# Nanobody substitutions against a phage coil-containing protein

The target is a coil-containing protein from an unclassified Caudoviricetes phage, or possibly one domain of it.

Target sequence: MKDYLAMMLDGASMIMTGNGKYHILYKGVKHELDVFDASRIRKHPSIKKSRSNVWVQRKPRFRSGAQRYF

The binder is a 124-residue nanobody, numbered sequentially along its chain and not by an antibody scheme.

Starting sequence: EVQLVESGGGLVRAGGSLRLSCAASLRTSSGYTIYMGWFRQDPGKEREFVAAIDLNGGGTSYPDSVKGRFTISKDNARNAVYLQMNNLKPEDTAVYYCAVLYLNPYSTDDKEYWGQGTQVTVSS

Modelled complex:
Amino acid sequence: MKDYLAMMLDGASMIMTGNGKYHILYKGVKHELDVFDASRIRKHPSIKKSRSNVWVQRKPRFRSGAQRYF
Amino acid sequence: EVQLVESGGGLVRAGGSLRLSCAASLRTSSGYTIYMGWFRQDPGKEREFVAAIDLNGGGTSYPDSVKGRFTISKDNARNAVYLQMNNLKPEDTAVYYCAVLYLNPYSTDDKEYWGQGTQVTVSS
Repeated sequence: MKDYLAMMLDGASMIMTGNGKYHILYKGVKHELDVFDASRIRKHPSIKKSRSNVWVQRKPRFRSGAQRYF
Repeated sequence: EVQLVESGGGLVRAGGSLRLSCAASLRTSSGYTIYMGWFRQDPGKEREFVAAIDLNGGGTSYPDSVKGRFTISKDNARNAVYLQMNNLKPEDTAVYYCAVLYLNPYSTDDKEYWGQGTQVTVSS
């Protein structure tokens, strides 16, 4: 059972290498993803592209009235 | 809209072989990289990745559980992919699904399409 989104939301990075392979680096472990799982991570609203080949969790943002969090 | 037609499932004894086929009505893909792949699922379990192929470059990917036994290949003239499954084991028993991924490296506009599945049963 692999919960890649949970790893990403716990501060992991997803990296695409020069051969088009996707990996998540989490707590010192490299997890290879298939392209379908990588696509789901890339599409997730809580994930952003940090560099041309790196994705990370999106920092929380405050908005007036709707998403103010403590 | 991508239509997927799967075939080739069935019952086979352990150590045997099967070849799955998936024909796709692919759409024009300018700006997308197109992957086709196979997944499998037992009732009550999570869907497991089995194989994928990049339709443009032919690059393939497999998990360790099937490496050396399963081979994905493509036939561009027929817009089809095949999964050759050799040395089958009872743990390979599952419903096998074909899938297509249109991946856009410059946006989040990726699209997934799935077949209805074909049963593979490996008896001891």

The site centers on a helical stretch of the target, where hydrophobic V35 and F36 precede S39 and the basic R40, R42 and K43. Strands and loops flank it. Every structure and change in binding here is a computational prediction, with nothing measured in the lab. Each design modifies the incumbent, the best sequence so far, and is compared with it.

Design 1. What does T108→S do in the nanobody's CDR3, where threonine rests against target K43? Result: The modelled interaction is essentially unchanged, and the starting sequence remains the incumbent. Serine keeps the contact with K43, so threonine's extra methyl group appears to add little.

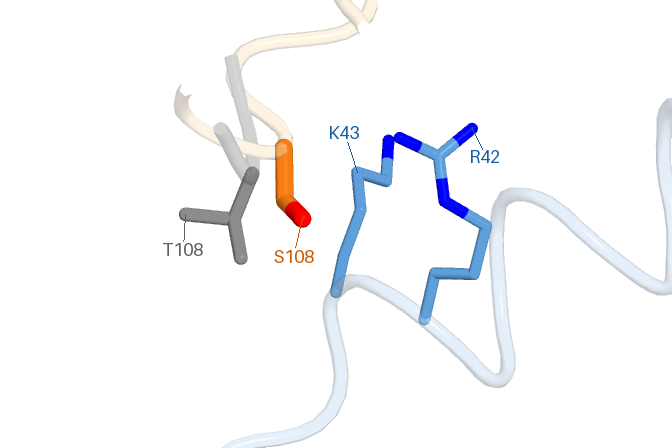
T108→S near target R42 and K43, with the old side chain gray, the new one orange and target residues blue. These views use one predicted model apiece and draw its polar contacts as dashes; a bond that most other predictions lack is treated as absent in the text.

Design 2. What happens with L103→S, which replaces a CDR3 leucine lying against target R42? Result: The calculation strongly favors it, and it becomes the incumbent. Serine hydrogen-bonds to R42. Nearby, binder P105 gains packing against target R42 and W55, while binder S107 loses its backbone hydrogen bond to R42. A small polar side chain probably suits the arginine better and lets the loop settle against the target.

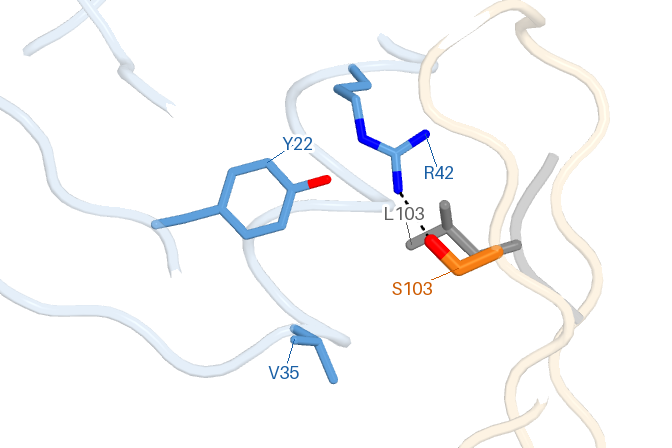
L103→S with target Y22, V35 and R42.

Design 3. How do Y35→W and P105→Y fare together? The CDR1 tyrosine contacts target V35, while the CDR3 proline meets target M16, R42 and W55 and makes a backbone hydrogen bond to K49. Result: The pair is heavily disfavored by the calculation, which finds no reliable binding arrangement. Both substitutions add bulk and could crowd the interface, but their effects cannot be separated.

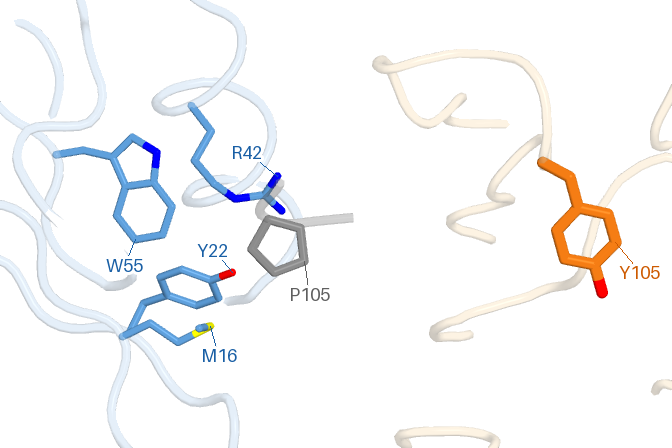
P105→Y overlaid on the earlier pose, with target M16, Y22, R42 and W55.

Design 4. What comes of T108→Y, where the incumbent's threonine only grazes target R42 and K43? Result: The modelled interaction gets weaker. Tyrosine sits just as loosely against those residues, so the ring adds bulk without finding a partner. The contacts offer no clearer explanation.

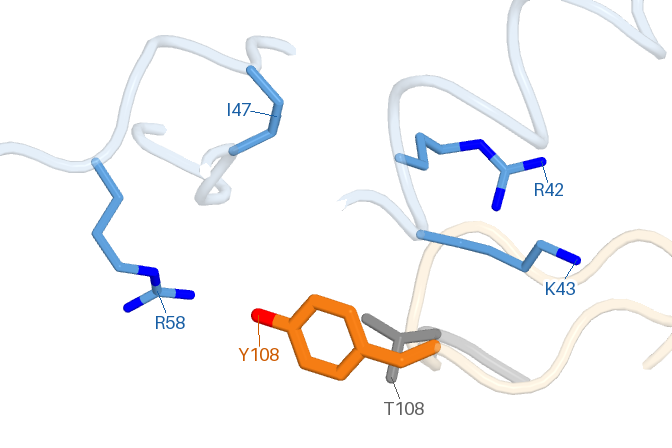
T108→Y with target R42, K43, I47 and R58.

Design 5. How does S103→D compare with the serine that hydrogen-bonds to target R42? Result: It is disfavored by the calculation. Aspartate forms a salt bridge with R42, and binder Y35 gains packing and a hydrogen bond at the backbone of target G20, so the contacts alone do not explain the decline. Binder D110 already pairs with R42, and another carboxylate may not repay the cost of shedding its water.

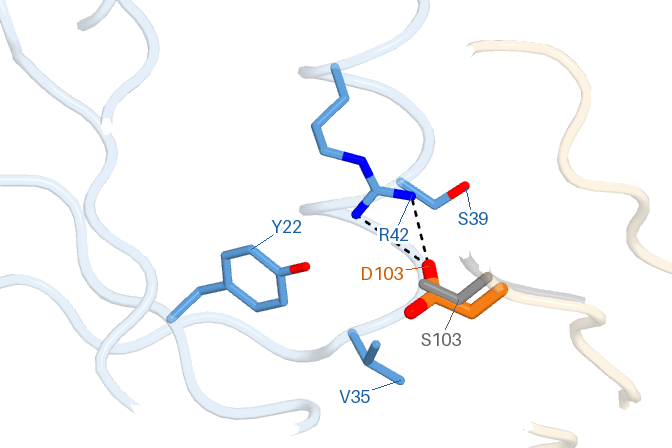
S103→D with target Y22, V35, S39 and R42.

Design 6. What follows from Y35→F with G37→E? In CDR1, the tyrosine leans on target V35 and the glycine just brushes target F36. Result: The modelled interaction gets much weaker, and the nanobody cannot be placed with confidence. A charged side chain beside hydrophobic F36 is a plausible cause, though this design isolates neither substitution.

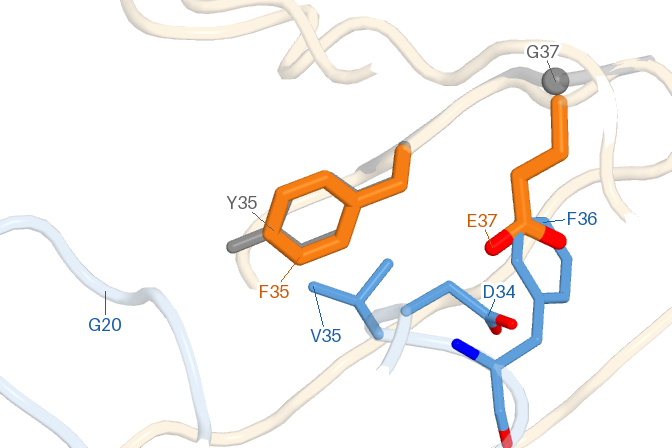
Y35→F and G37→E overlaid on the earlier pose, with target G20, D34, V35 and F36.

Design 7. What about G37→M alone, putting a hydrophobic side chain where glycine skims target F36? Result: The calculation strongly disfavors it and gives no dependable complex. With both methionine and glutamate faring badly, size looks more important than charge. Glycine probably leaves room for F36, which is also contacted by binder F39, A99, L101 and E112.

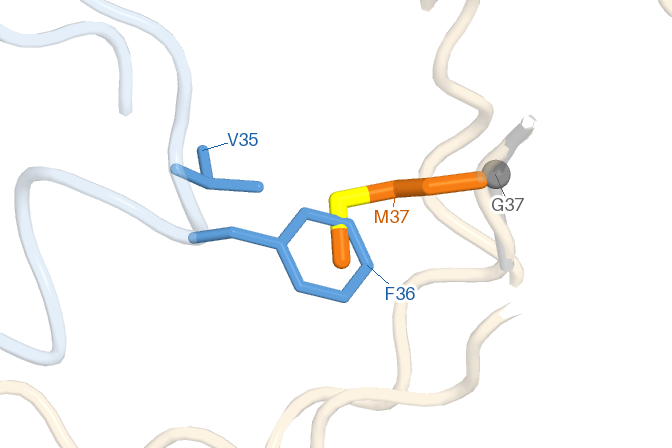
G37→M overlaid on the earlier pose, with target V35 and F36.

Design 8. How does CDR3 respond to S103→L with S107→T? S103 hydrogen-bonds to target R42, which S107 hardly reaches. Result: The modelled interaction weakens sharply. Leucine lies against R42, T107 makes a backbone hydrogen bond to it, and binder T108 contacts target K43. Binder P105, however, loses its packing on target M16, R42 and W55. This largely reverses design 2, pointing to leucine as the likely cause, although T107 is not tested alone.

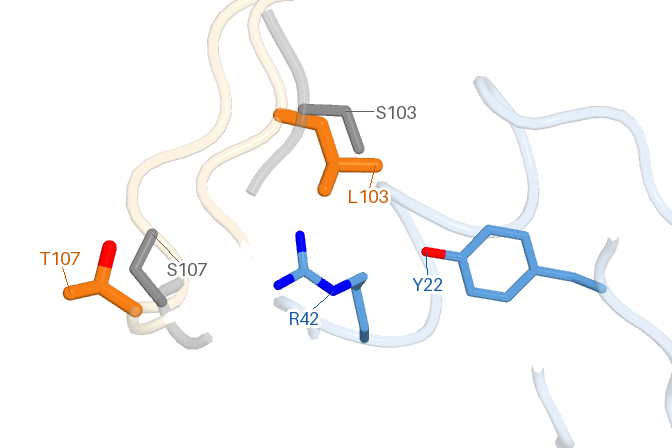
S103→L and S107→T with target Y22 and R42.

Design 9. What is the effect of S29→R, at a CDR1 position with no consistent target contact? Result: It is favored by the calculation and becomes the incumbent. Arginine finds no stable partner on the target either, and binder P105 stops packing against target R42. The contacts do not account for the gain.

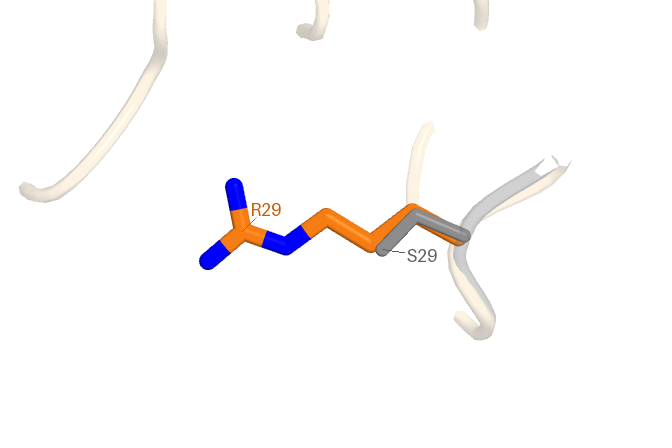
S29→R, with no target residue close enough to be drawn.

Design 10. What does Y35→T do to the position where tyrosine rests on target V35? Result: This substitution is strongly disfavored by the calculation, leaving no trustworthy pose. Threonine is probably too short to cover V35 as the aromatic ring does.

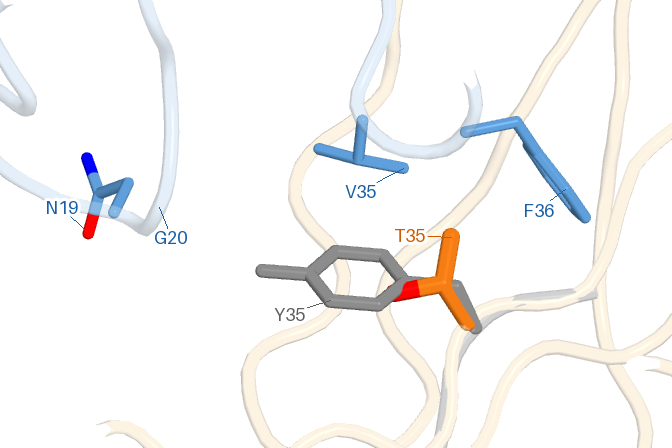
Y35→T overlaid on the earlier pose, with target N19, G20, V35 and F36.

Design 11. How does L101→I fare, exchanging the CDR3 leucine that meets target V35, F36 and S39 for its isomer? Result: The modelled interaction becomes much weaker. Isoleucine keeps F36 but loses V35 and S39. It is similarly hydrophobic but branches closer to the backbone, which suggests that this spot needs leucine's particular shape.

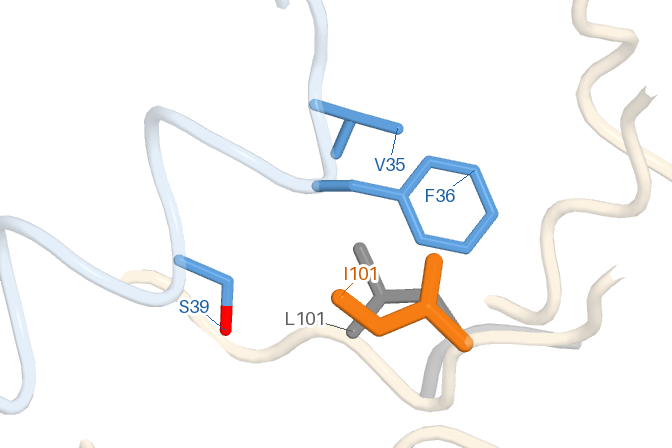
L101→I with target V35, F36 and S39.

Design 12. What happens when Y35→F is paired with Y106→D? Y35 contacts target V35, and Y106, in CDR3, only grazes target K49. Result: The modelled interaction gets stronger, and the new incumbent carries both substitutions. F35 packs against target G20 as well as V35, D106 forms a salt bridge with K49, and binder N104 picks up a backbone hydrogen bond to target R42. Keeping the ring and matching a lysine's charge both make chemical sense, but the credit cannot be divided. Since F35 is tolerated here, G37→E looks more likely to be the problem in design 6.

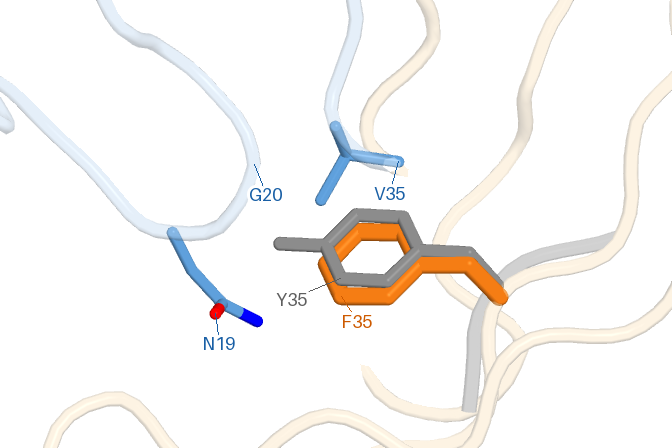
Y35→F with target N19, G20 and V35.

Design 13. How do G37→M and T108→A behave together, with the glycine at the edge of target F36 and the threonine against target K43? Result: The calculation disfavors them by a wide margin, and the binding mode becomes uncertain. Methionine alone has the same effect in design 7, so little can be learned about alanine.

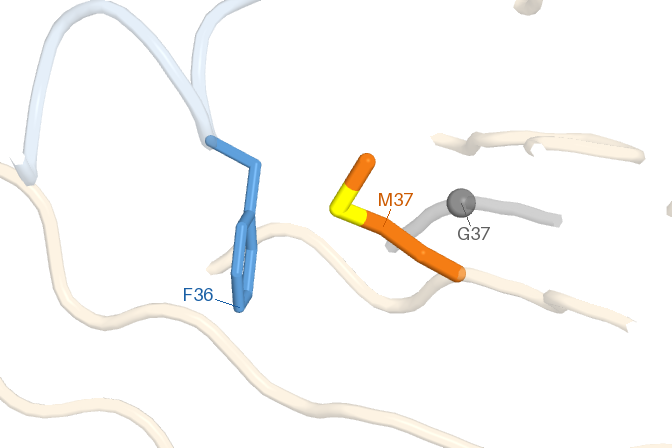
G37→M with target F36.

Design 14. What comes of F35→L with D110→N? F35 covers target G20 and V35. D110, in CDR3, packs against and hydrogen-bonds to target S39, forms a salt bridge with R42 and makes a backbone hydrogen bond to K43. Result: The modelled interaction gets far weaker, and the nanobody shifts. L35 meets V35 and F36, while N110 only packs against K43. Binder L101 loses V35 and S39, and binder T60 loses its backbone hydrogen bond to target K21. New contacts from binder A52 to F36, S61 to V35 and D64 to K21 do not compensate. Losing the ring, the charge or both could be responsible.

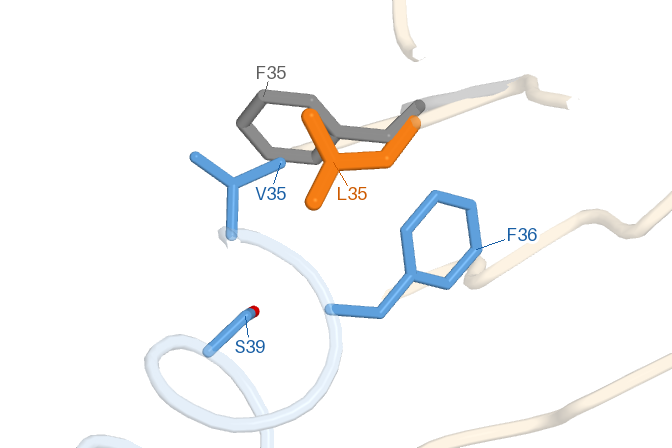
F35→L with target V35, F36 and S39, the old binder overlaid on the new pose.

Design 15. What does P105→E change, given that proline sits against target M16 and W55 and makes a backbone hydrogen bond to K49? Result: The calculation shows no clear preference, so the incumbent keeps proline. Glutamate preserves these contacts and adds no salt bridge, suggesting that neither proline's ring nor a charge is decisive here.

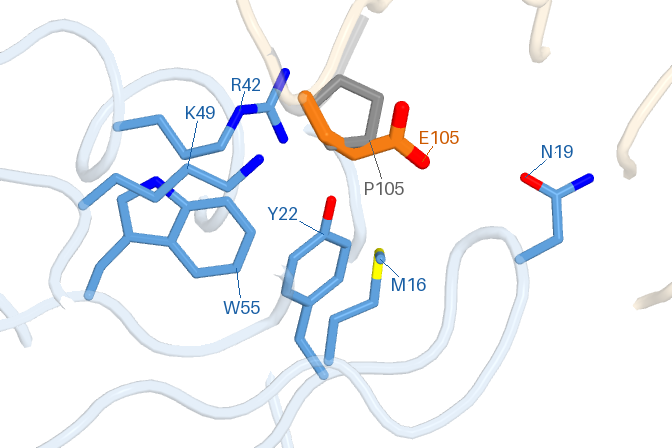
P105→E with target M16, N19, Y22, R42, K49 and W55.

Design 16. How does the interface take F35→W with L101→A? F35 contacts target G20 and V35, while L101 spans target V35, F36 and S39. Result: The combination is heavily disfavored by the calculation, and no credible pose emerges. Alanine removes most of a side chain already shown to be sensitive, and tryptophan may crowd its own site. Either could explain the loss.

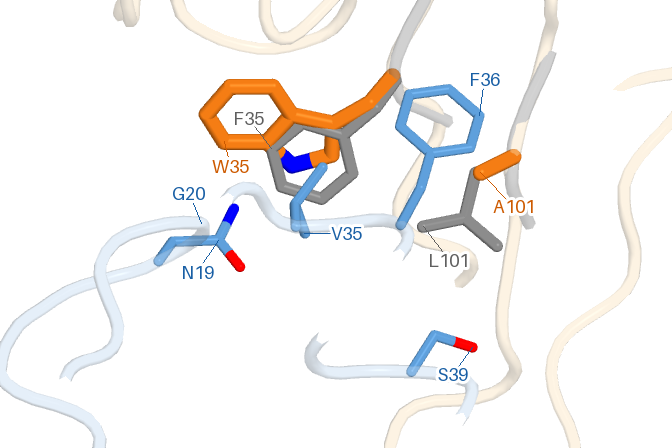
F35→W and L101→A overlaid on the earlier pose, with target N19, G20, V35, F36 and S39.

Design 17. What about P105→W, at the proline that touches target M16 and W55 and bonds through its backbone to K49? Result: The modelled interaction weakens, and proline stays. Tryptophan retains the same contacts, so they do not explain the difference. Its large, rigid ring may be harder to accommodate than proline or flexible glutamate.

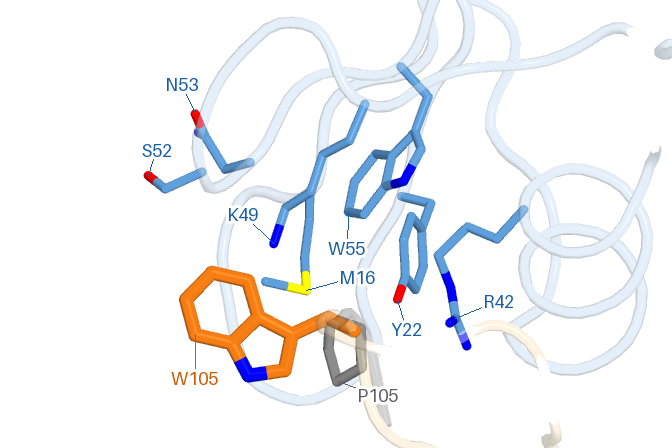
P105→W with target M16, Y22, R42, K49, S52, N53 and W55.

The best sequence overall is design 12, which carries S29→R, Y35→F, L103→S and Y106→D. Its interface is modelled with confidence, and its predicted binding is much stronger than that of the starting nanobody.

Final sequence: EVQLVESGGGLVRAGGSLRLSCAASLRTRSGYTIFMGWFRQDPGKEREFVAAIDLNGGGTSYPDSVKGRFTISKDNARNAVYLQMNNLKPEDTAVYYCAVLYSNPDSTDDKEYWGQGTQVTVSS

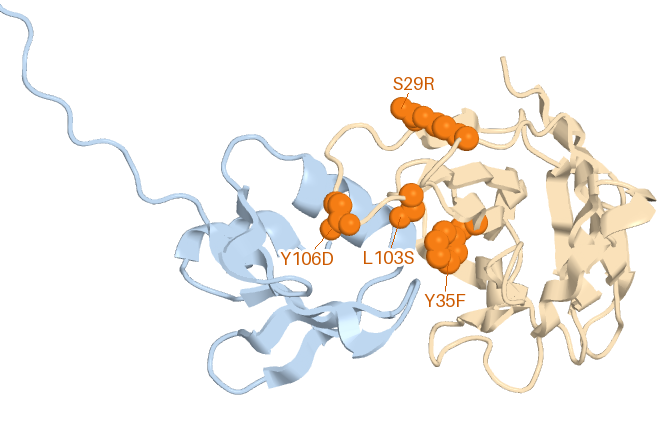
The final complex, with the target pale blue, the binder pale orange and side chains that differ from the start shown as orange spheres.

What does this target want from a binder? Around target V35 and F36, the predictions favor a close hydrophobic fit: phenylalanine or tyrosine at binder position 35, leucine at 101 and glycine at 37, with F39 and A99 also meeting F36. They disfavor threonine at 35, isoleucine at 101 and the long side chains tried at 37.

Along the target's basic surface, they favor well-placed polar groups. Small, neutral serine at binder position 103 suits R42 better than leucine or aspartate. The best design also pairs binder D110 with target R42, D106 with K49 and E112 with R40, though none of these salt bridges is tested in isolation. Binder position 105 accepts proline or glutamate against target M16 and W55, and 108 accepts threonine or serine beside target K43. Large aromatic rings are disfavored at both. Arginine at binder position 29 is favored too, for reasons the modelled contacts do not reveal.